# Mutating a minibinder against an Actinomycetota ATP/GTP-binding protein

Target, an ATP/GTP-binding protein from Actinomycetota: MLAQQAIASMNLRPISIGIVPEDRPGSVGLVGMPVWLWASSPDAQSWGPITRSASASGVTVTATAKVQRVRWQMGDGAVVVCAGPGTAYEDRFGKSDSPTCGYTYSKPGTYTVQAETQWSVAWSGMGQSGTIPVTLNQATTITVGELQVLTTG

Starting binder: RDFTLRLRGPDDDEGGGEYDAGQVLDVLQRHFPDISEAELRRVVRENADEFRDLFRDDGPQEVRARLV

Backbone model:
């Protein structure tokens, strides 16, 4: 199908996951502390918009793809749905919750965080038009500990 | 006023990680909202070696410290 050929030529990619606490060895997040989620350096192929055409036998189909949302599976059974690419964490934000895309774990654990990018591809051609959903996935792992404060009084 | 700080990892076994004084401060601020940020920073500063030891693989599981 020409719409599928146009989509294939886009070479869509899943997002690169931005996350704090960091998903590197030796980094430990904490129960009760904000987790920030975002798309690192989003571009036309990982976020859109991107437009491509395909032609055959005098017929041309043009398709435009853009991410509609990211469905974040947090590894503890929770799902966070974010409409935008999130906000990249910077040290100046300190202990604040993400203004756009965040979560807070209630139990310590090692969690696989999966970002499911849900694209919508609008196409037109041959006197017709439509929308094709495309889903791409990326995953990472974070470690969450618990820093407990106990009082004697 | 005293408190005990304890770090638990996901399995109780490998609870070590990188020490981050800012994370410790954040937890204390959330637990003691009635105590000023300046005083809590003092407590973190004065107990930094002991709190850092908490994040070591072979360190203590708990550290006792004093507030005002």
């Amino acid at each position: 199908m020409l719409a599928q050929q146009a989509i294939a030529s886009m070479n869509l990619r899943p997002i690169s996951i931005g996350i704090v606490p960091e998903d590197r060895p030796g980094s430990v997040g904490l129960v009760g502390m904000p987790v920030w989620l975002w798309a690192s350096s989003p571009d036309a192929q990982s976020w859109g918009p991107i437009t491509r055409s395909a032609s055959a036998s005098g017929v041309t189909v043009t398709a435009t793809a853009k991410v509609q949302r990211v469905r974040w599976q947090m590894g503890d059974g929770a799902v966070v749905v974010c409409a935008g690419p999130g906000t990249a964490y910077e040290d100046r934000f300190g202990k604040s919750d993400s203004p756009t895309c965040g979560y807070t774990y209630s139990k310590p654990g090692t969690y696989t965080v999966q970002a499911e990018t849900q694209w919508s591809v609008a196409w037109s051609g041959m006197g017709q038009s439509g929308t094709i959903p495309v889903t791409l996935n990326q995953a990472t792992t974070i470690t969450v500990g618990e820093l407990q404060v106990l009082t004697t009084g | 006023r005293d408190f005990t700080l304890r770090l638990r990892g996901p399995d109780d076994d490998e609870g070590g990680g990188e020490y981050d004084a800012g994370q410790v401060l954040d937890v204390l601020q959330r637990h003691f909202p009635d105590i000023s940020e300046a005083e809590l920073r003092r407590v973190v500063r004065e107990n930094a070696d002991e709190f850092r030891d908490l994040f070591r693989d072979d360190g203590p599981q708990e550290v006792r410290a004093r507030l005002v």

All structures and binding effects described here come from prediction rather than measurement.

## Mutant 1

Q: What do Phe3Asn, in the binder's first strand, and Pro10Phe, in a loop, do together?

A: Computed binding goes down. Neither the starting design nor the mutant docks convincingly, so contacts cannot explain the drop.

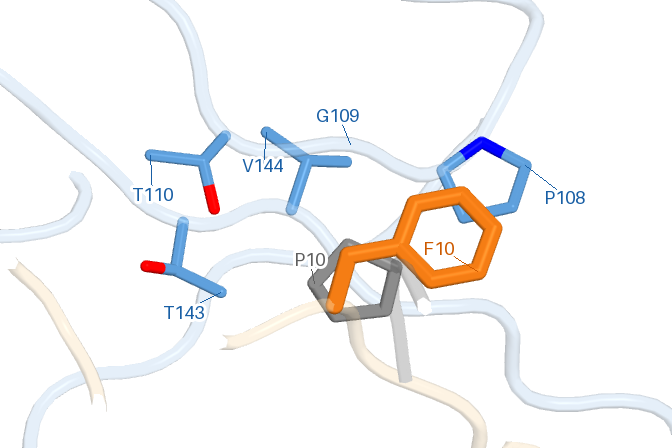
Pro10Phe near target Pro108, Gly109, Thr110, Thr143 and Val144, with the old side chain gray, the new one orange and the target blue. In every panel, a dashed line is a polar contact in that particular model; only those that persist from model to model count as bonds in the text.

## Mutant 2

Q: How does Asp2Gly in the first strand fare alongside His31Gln in the first helix?

A: The pair is inferior to the starting design by the score. Placement remains uncertain, and neither mutation can be singled out.

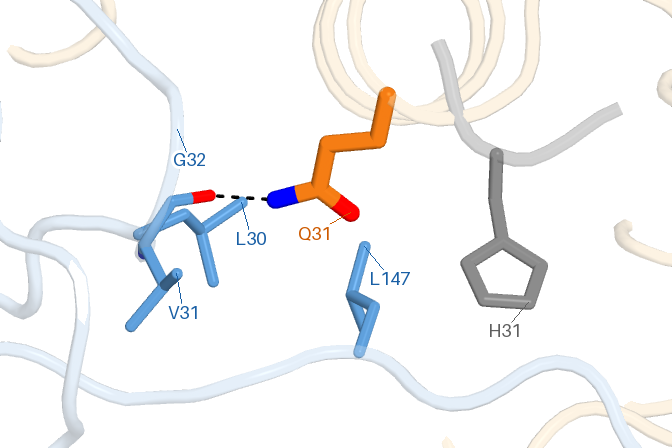
His31Gln near target Leu30, Val31, Gly32 and Leu147, with the old binder overlaid on the new pose.

## Mutant 3

Q: What about Asp2Glu alone?

A: Computed binding is about the same. The longer side chain keeps its charge and only grazes target Thr151. The starting design stays.

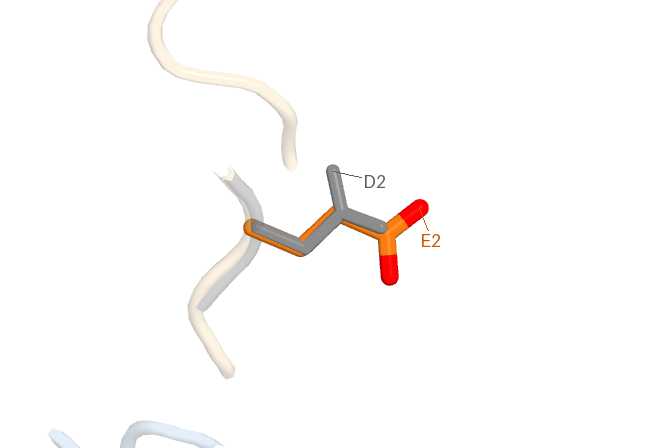
Asp2Glu, with the old binder overlaid on the new pose and no target residue close enough to draw.

## Mutant 4

Q: What happens with Leu7Gln in the first strand?

A: It is computed to be unfavorable. A hydrophobic side chain becomes polar, but without a reliable docking geometry the cause stays open.

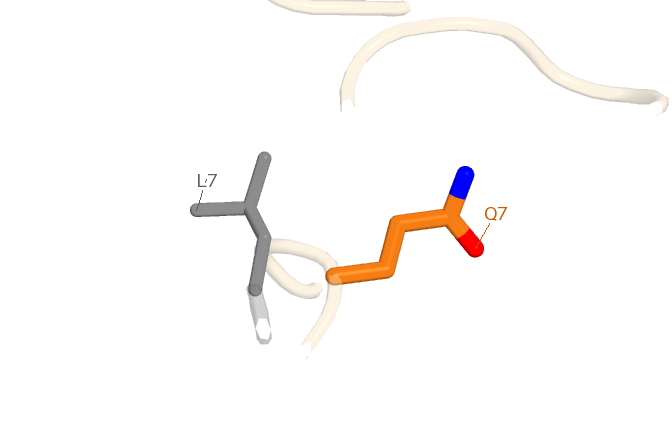
Leu7Gln, with the old binder overlaid on the new pose and no target residue within drawing range.

## Mutant 5

Q: How does Gly9Leu, in the loop after that strand, compare?

A: It is predicted to strengthen binding greatly and becomes the best design so far. The binder now has a defined placement, with Leu9 against target Val28. Glycine has no side chain, so leucine plausibly adds a hydrophobic anchor while restricting the loop's flexibility.

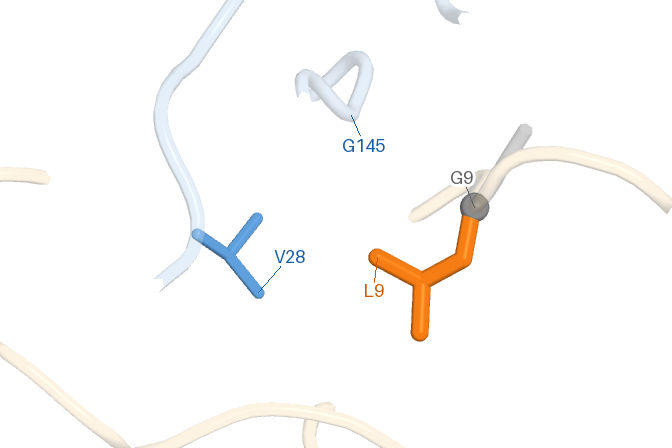
Gly9Leu beside target Val28 and Gly145.

## Mutant 6

Q: With Leu9 in place, what do Leu5Ala in the strand and Val27Ala in the first helix do?

A: Computed binding falls sharply. Binder Leu5 lay against target Leu147 and Val149, and binder Val27 against Leu147. The mutant loses its dependable placement, probably because alanines cover this hydrophobic patch poorly, though each mutation's share is unknown.

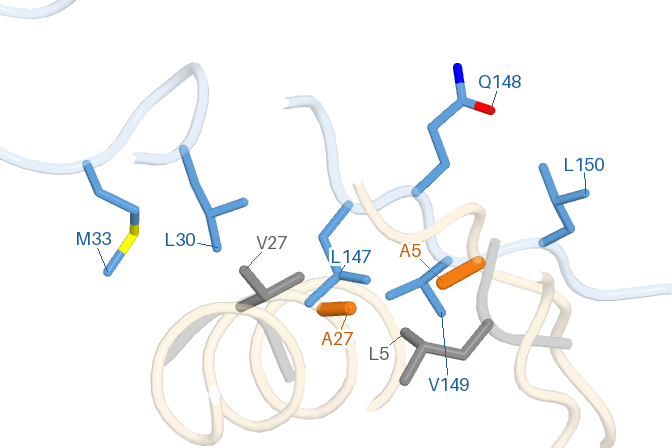
Leu5Ala and Val27Ala near target Leu30, Met33 and Leu147 through Leu150, with the mutant overlaid on the earlier pose.

## Mutant 7

Q: What is the effect of Phe3Ile in the strand?

A: It is roughly neutral by the score and is not kept. Binder Phe3 rested on target Val149, whereas isoleucine only brushes Leu150 and Thr151. Binder Leu5 also leaves target Leu147. Those particular contacts appear dispensable.

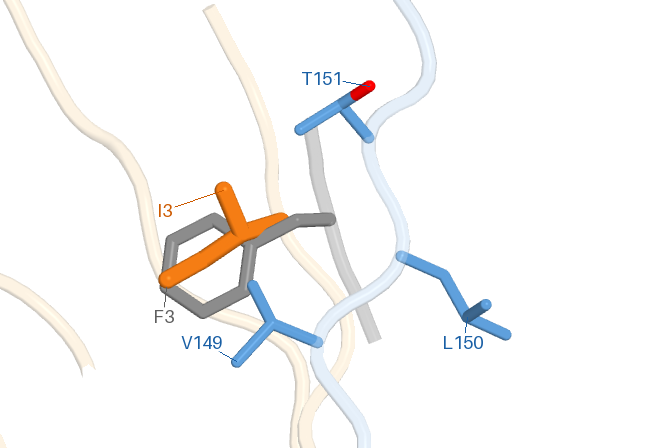
Phe3Ile beside target Val149, Leu150 and Thr151.

## Mutant 8

Q: And Phe3Tyr combined with Leu54Asn in the second helix?

A: This is computed to be strongly unfavorable. Binder Phe3 met target Val149 and binder Leu54 skimmed Leu147, but the mutant has no trustworthy placement. Added polarity may disturb the interface or the binder's core, and either mutation could be responsible.

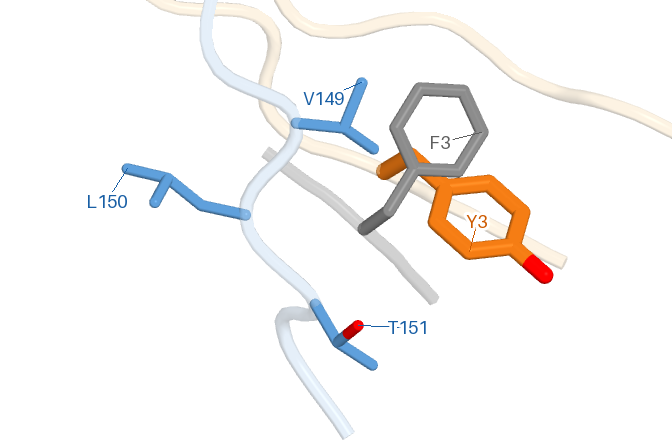
Phe3Tyr beside target Val149, Leu150 and Thr151.

## Mutant 9

Q: What does Leu28Ala in the first helix do?

A: It is predicted to weaken binding greatly. Leucine only grazed target Val149, and alanine makes no lasting contact. Binder Glu18 leaves target Gly26 and binder Gln29 loses its hydrogen bond to Lys95, although binder Arg6 and Arg8 gain packing on Leu150 and Gln148. These scattered shifts suggest that Leu28 supports the binder's shape.

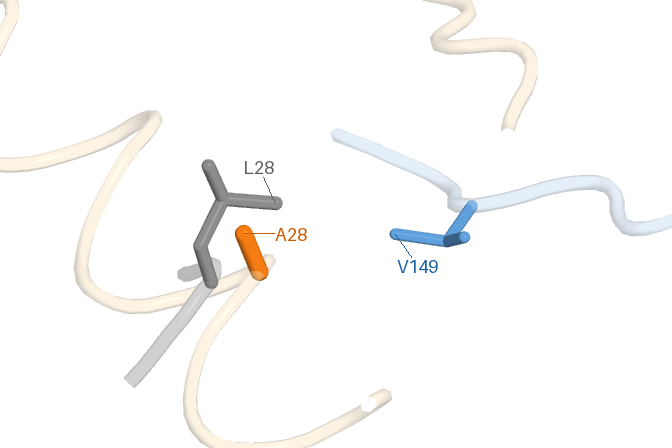
Leu28Ala near target Val149.

## Mutant 10

Q: How does Thr4Ile in the strand fare?

A: Computed binding hardly moves, and threonine stays. Both residues hydrogen-bond to target Leu150 through the backbone, which needs no particular side chain. Binder Leu28 settles closer to target Val149 without evident benefit.

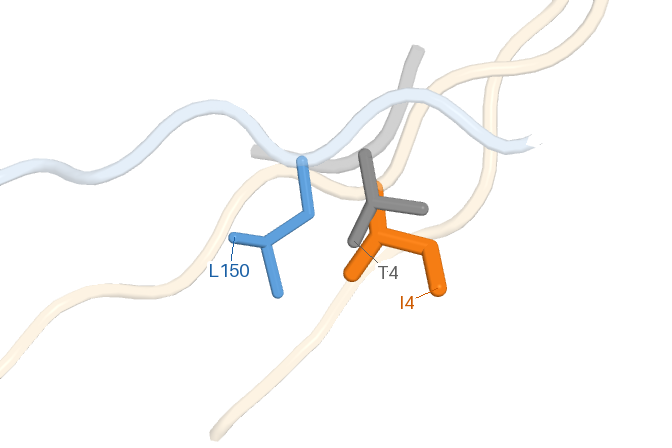
Thr4Ile beside target Leu150.

## Mutant 11

Q: What does Leu7Gln do now that the binder carries Leu9?

A: It is far inferior by the score. Leucine packed against target Leu147, while glutamine makes only glancing contact with it and Glu146. Binder Phe55 gains contact with Leu147 as binder Val24 loses it. A polar amide seems a poor partner for this hydrophobic residue.

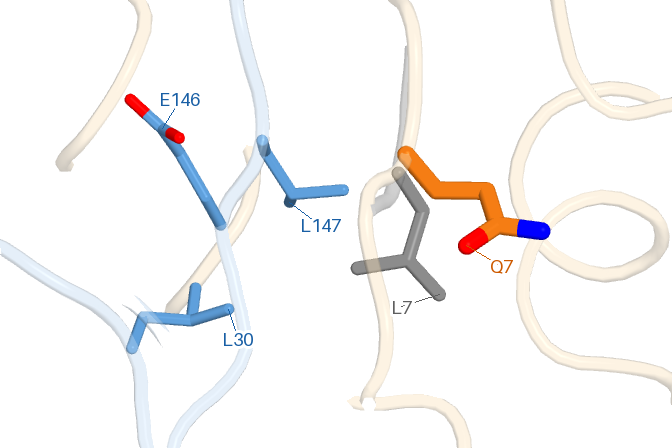
Leu7Gln near target Leu30, Glu146 and Leu147.

## Mutant 12

Q: What follows from Asp26Phe in the first helix?

A: Computed binding goes up, making this the best design so far. Aspartate touched target Met33 and Lys95, and the ring extends that contact to Gly32 and Pro34, probably suiting this largely nonpolar surface better. Binder Gln23 now packs on Met33. Target Lys95 trades its hydrogen bond with binder Gln29 for a salt bridge with binder Asp20.

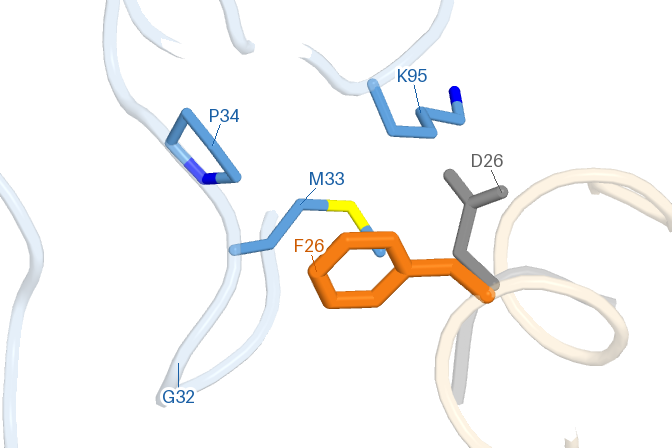
Asp26Phe beside target Gly32, Met33, Pro34 and Lys95.

## Mutant 13

Q: With Leu9 and Phe26 present, what does Leu5Gln in the strand do?

A: Predicted binding weakens greatly. Leucine covered target Leu147 and Val149, and with glutamine the docking becomes uncertain. Burying a polar group there is probably costly. Together with the earlier double-alanine mutant, this points to a need for hydrophobic bulk.

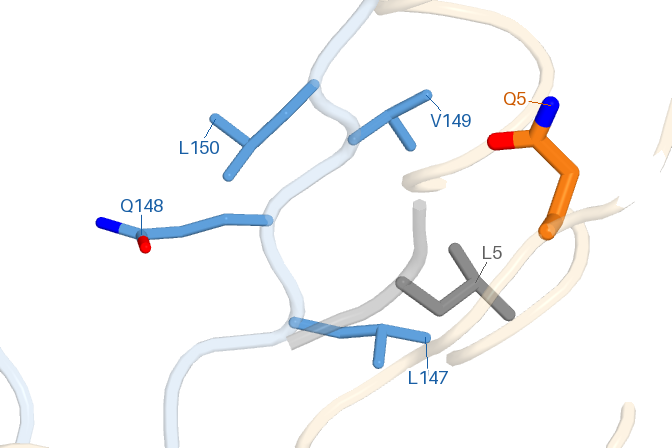
Leu5Gln near target Leu147 through Leu150, with the mutant overlaid on the earlier pose.

## Mutant 14

Q: How does Arg8Ala, at the strand's end, compare?

A: It is about level by the score, and arginine stays. The salt bridge to target Glu146 disappears while the backbone hydrogen bond to that residue survives. The charge pair apparently adds little.

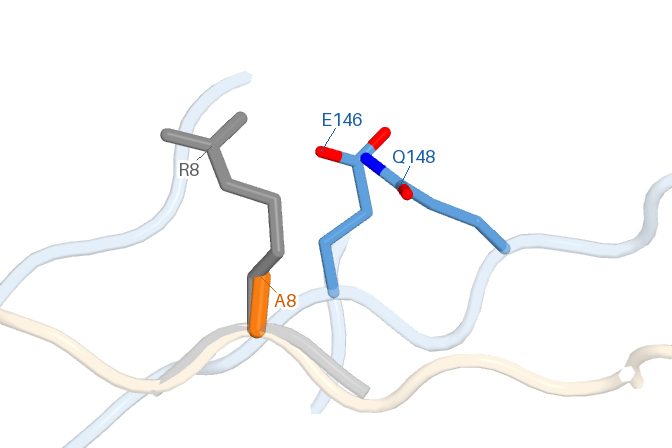
Arg8Ala beside target Glu146 and Gln148.

## Mutant 15

Q: What about Asp13Leu in the loop?

A: Computed binding is essentially unchanged, so it is not adopted. Leucine packs on target Thr143, which aspartate merely skimmed, while binder Arg6 loses its packing on Gln148. The new contact brings no net gain.

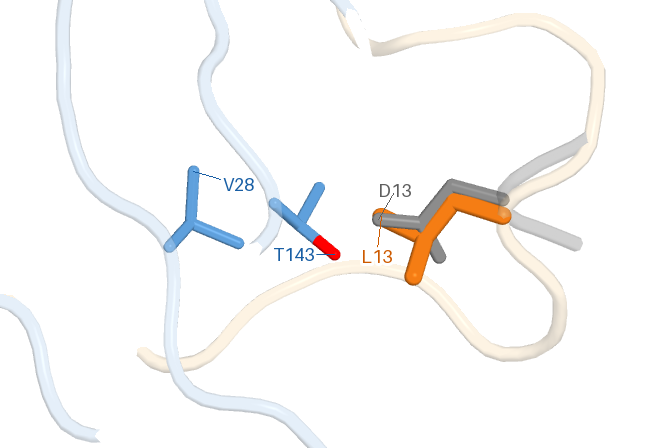
Asp13Leu near target Val28 and Thr143.

## Mutant 16

Q: What do Asp20Glu in the loop and Gln23Leu in the first helix do together?

A: The pair is computed to be favorable and gives the best design so far. Glu20 preserves the salt bridge to target Lys95. Leu23 gives up glutamine's hydrogen bond to the backbone of target Val28 but still packs on Leu30 and Met33, plausibly a better hydrophobic match.

Elsewhere, binder Val27 and Leu28 gain contact with target Val149, binder Leu5 and Val24 leave Leu147, and binder Arg6 shifts its packing from Gln148 to Leu150. Neither mutation is tested alone, so the credit cannot be divided.

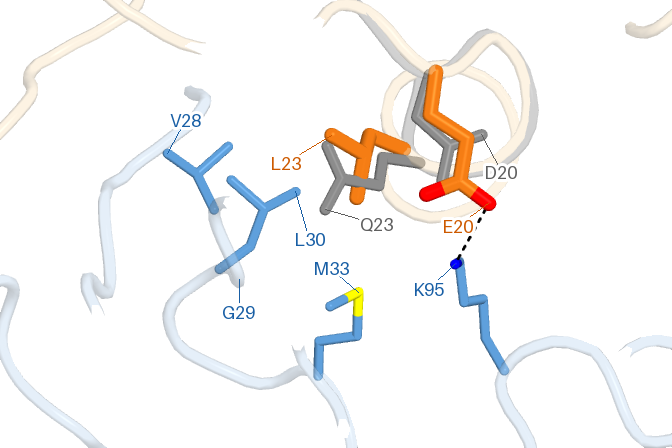
Gln23Leu and Asp20Glu near target Val28, Gly29, Leu30, Met33 and Lys95.

## Mutant 17

Q: From there, how do Asp13Arg in the loop and His31Glu in the first helix fare?

A: Together they are predicted to leave binding about the same, and neither is kept. Arg13 turns a faint contact with target Thr143 into packing and a hydrogen bond. Glu31 lies against target Val149, as histidine did. Both effects may be small, or they may cancel.

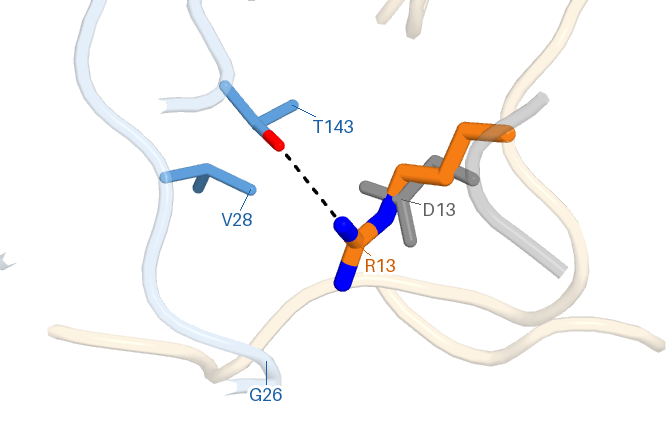
Asp13Arg near target Gly26, Val28 and Thr143.

## Mutant 18

Q: What does Ile35Ala, in the loop after the first helix, do?

A: Computed binding holds steady, and isoleucine stays. Neither side chain keeps contact with the target, which fits the lack of effect.

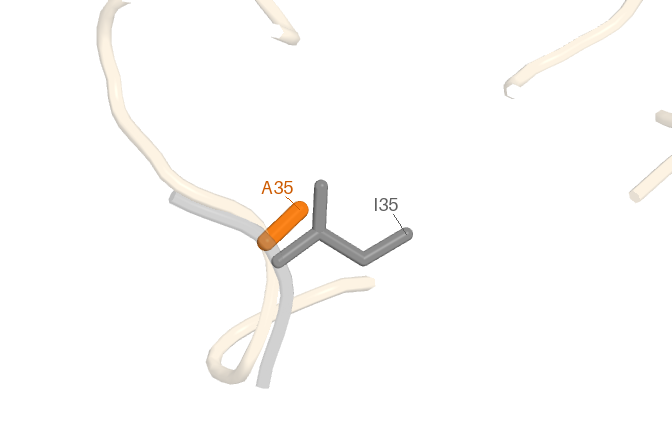
Ile35Ala, with no target residue close enough to draw.

## What this target wants

The overall best design is mutant 16, carrying Gly9Leu, Asp20Glu, Gln23Leu and Asp26Phe. It has a confidently modelled interface and is far superior to the start by the score.

Its sequence: RDFTLRLRLPDDDEGGGEYEAGLVLFVLQRHFPDISEAELRRVVRENADEFRDLFRDDGPQEVRARLV

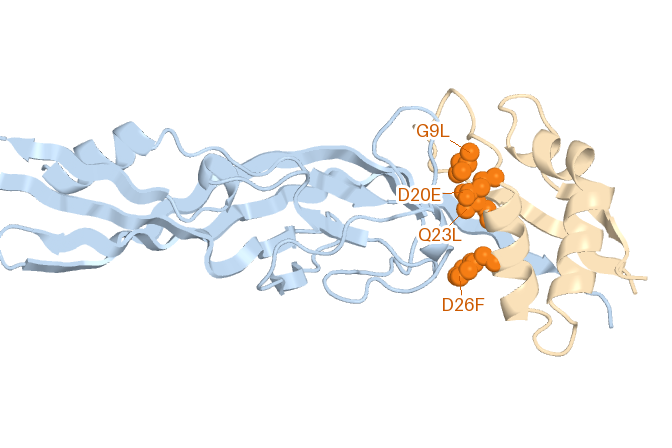
The final complex, with the target pale blue, the binder pale orange and side chains that differ from the start as orange spheres.

The predictions favor a binder strand paired with the target's, through backbone hydrogen bonds from binder positions 4, 6 and 8 to target Leu150, Gln148 and Glu146. The side chains at 4 and 8 appear tolerant of change. Between them, binder Leu5 and Leu7 supply hydrophobic bulk for target Val149 and Leu147, and Leu9 follows with an anchor on target Val28.

On the binder's helix, they favor an aromatic ring at 26 over target Gly32, Met33 and Pro34, and retaining Val27 and Leu28 beside target Val149. Binder Leu23, on target Leu30 and Met33, is favored as a pair with binder Glu20, whose negative charge meets target Lys95.

The predictions argue against glycine at binder position 9, glutamine at 5 or 7, and alanine at 28. The pairs Leu5Ala with Val27Ala and Phe3Tyr with Leu54Asn are also best avoided, while extra contact from position 13 to target Thr143 offers no clear computed gain.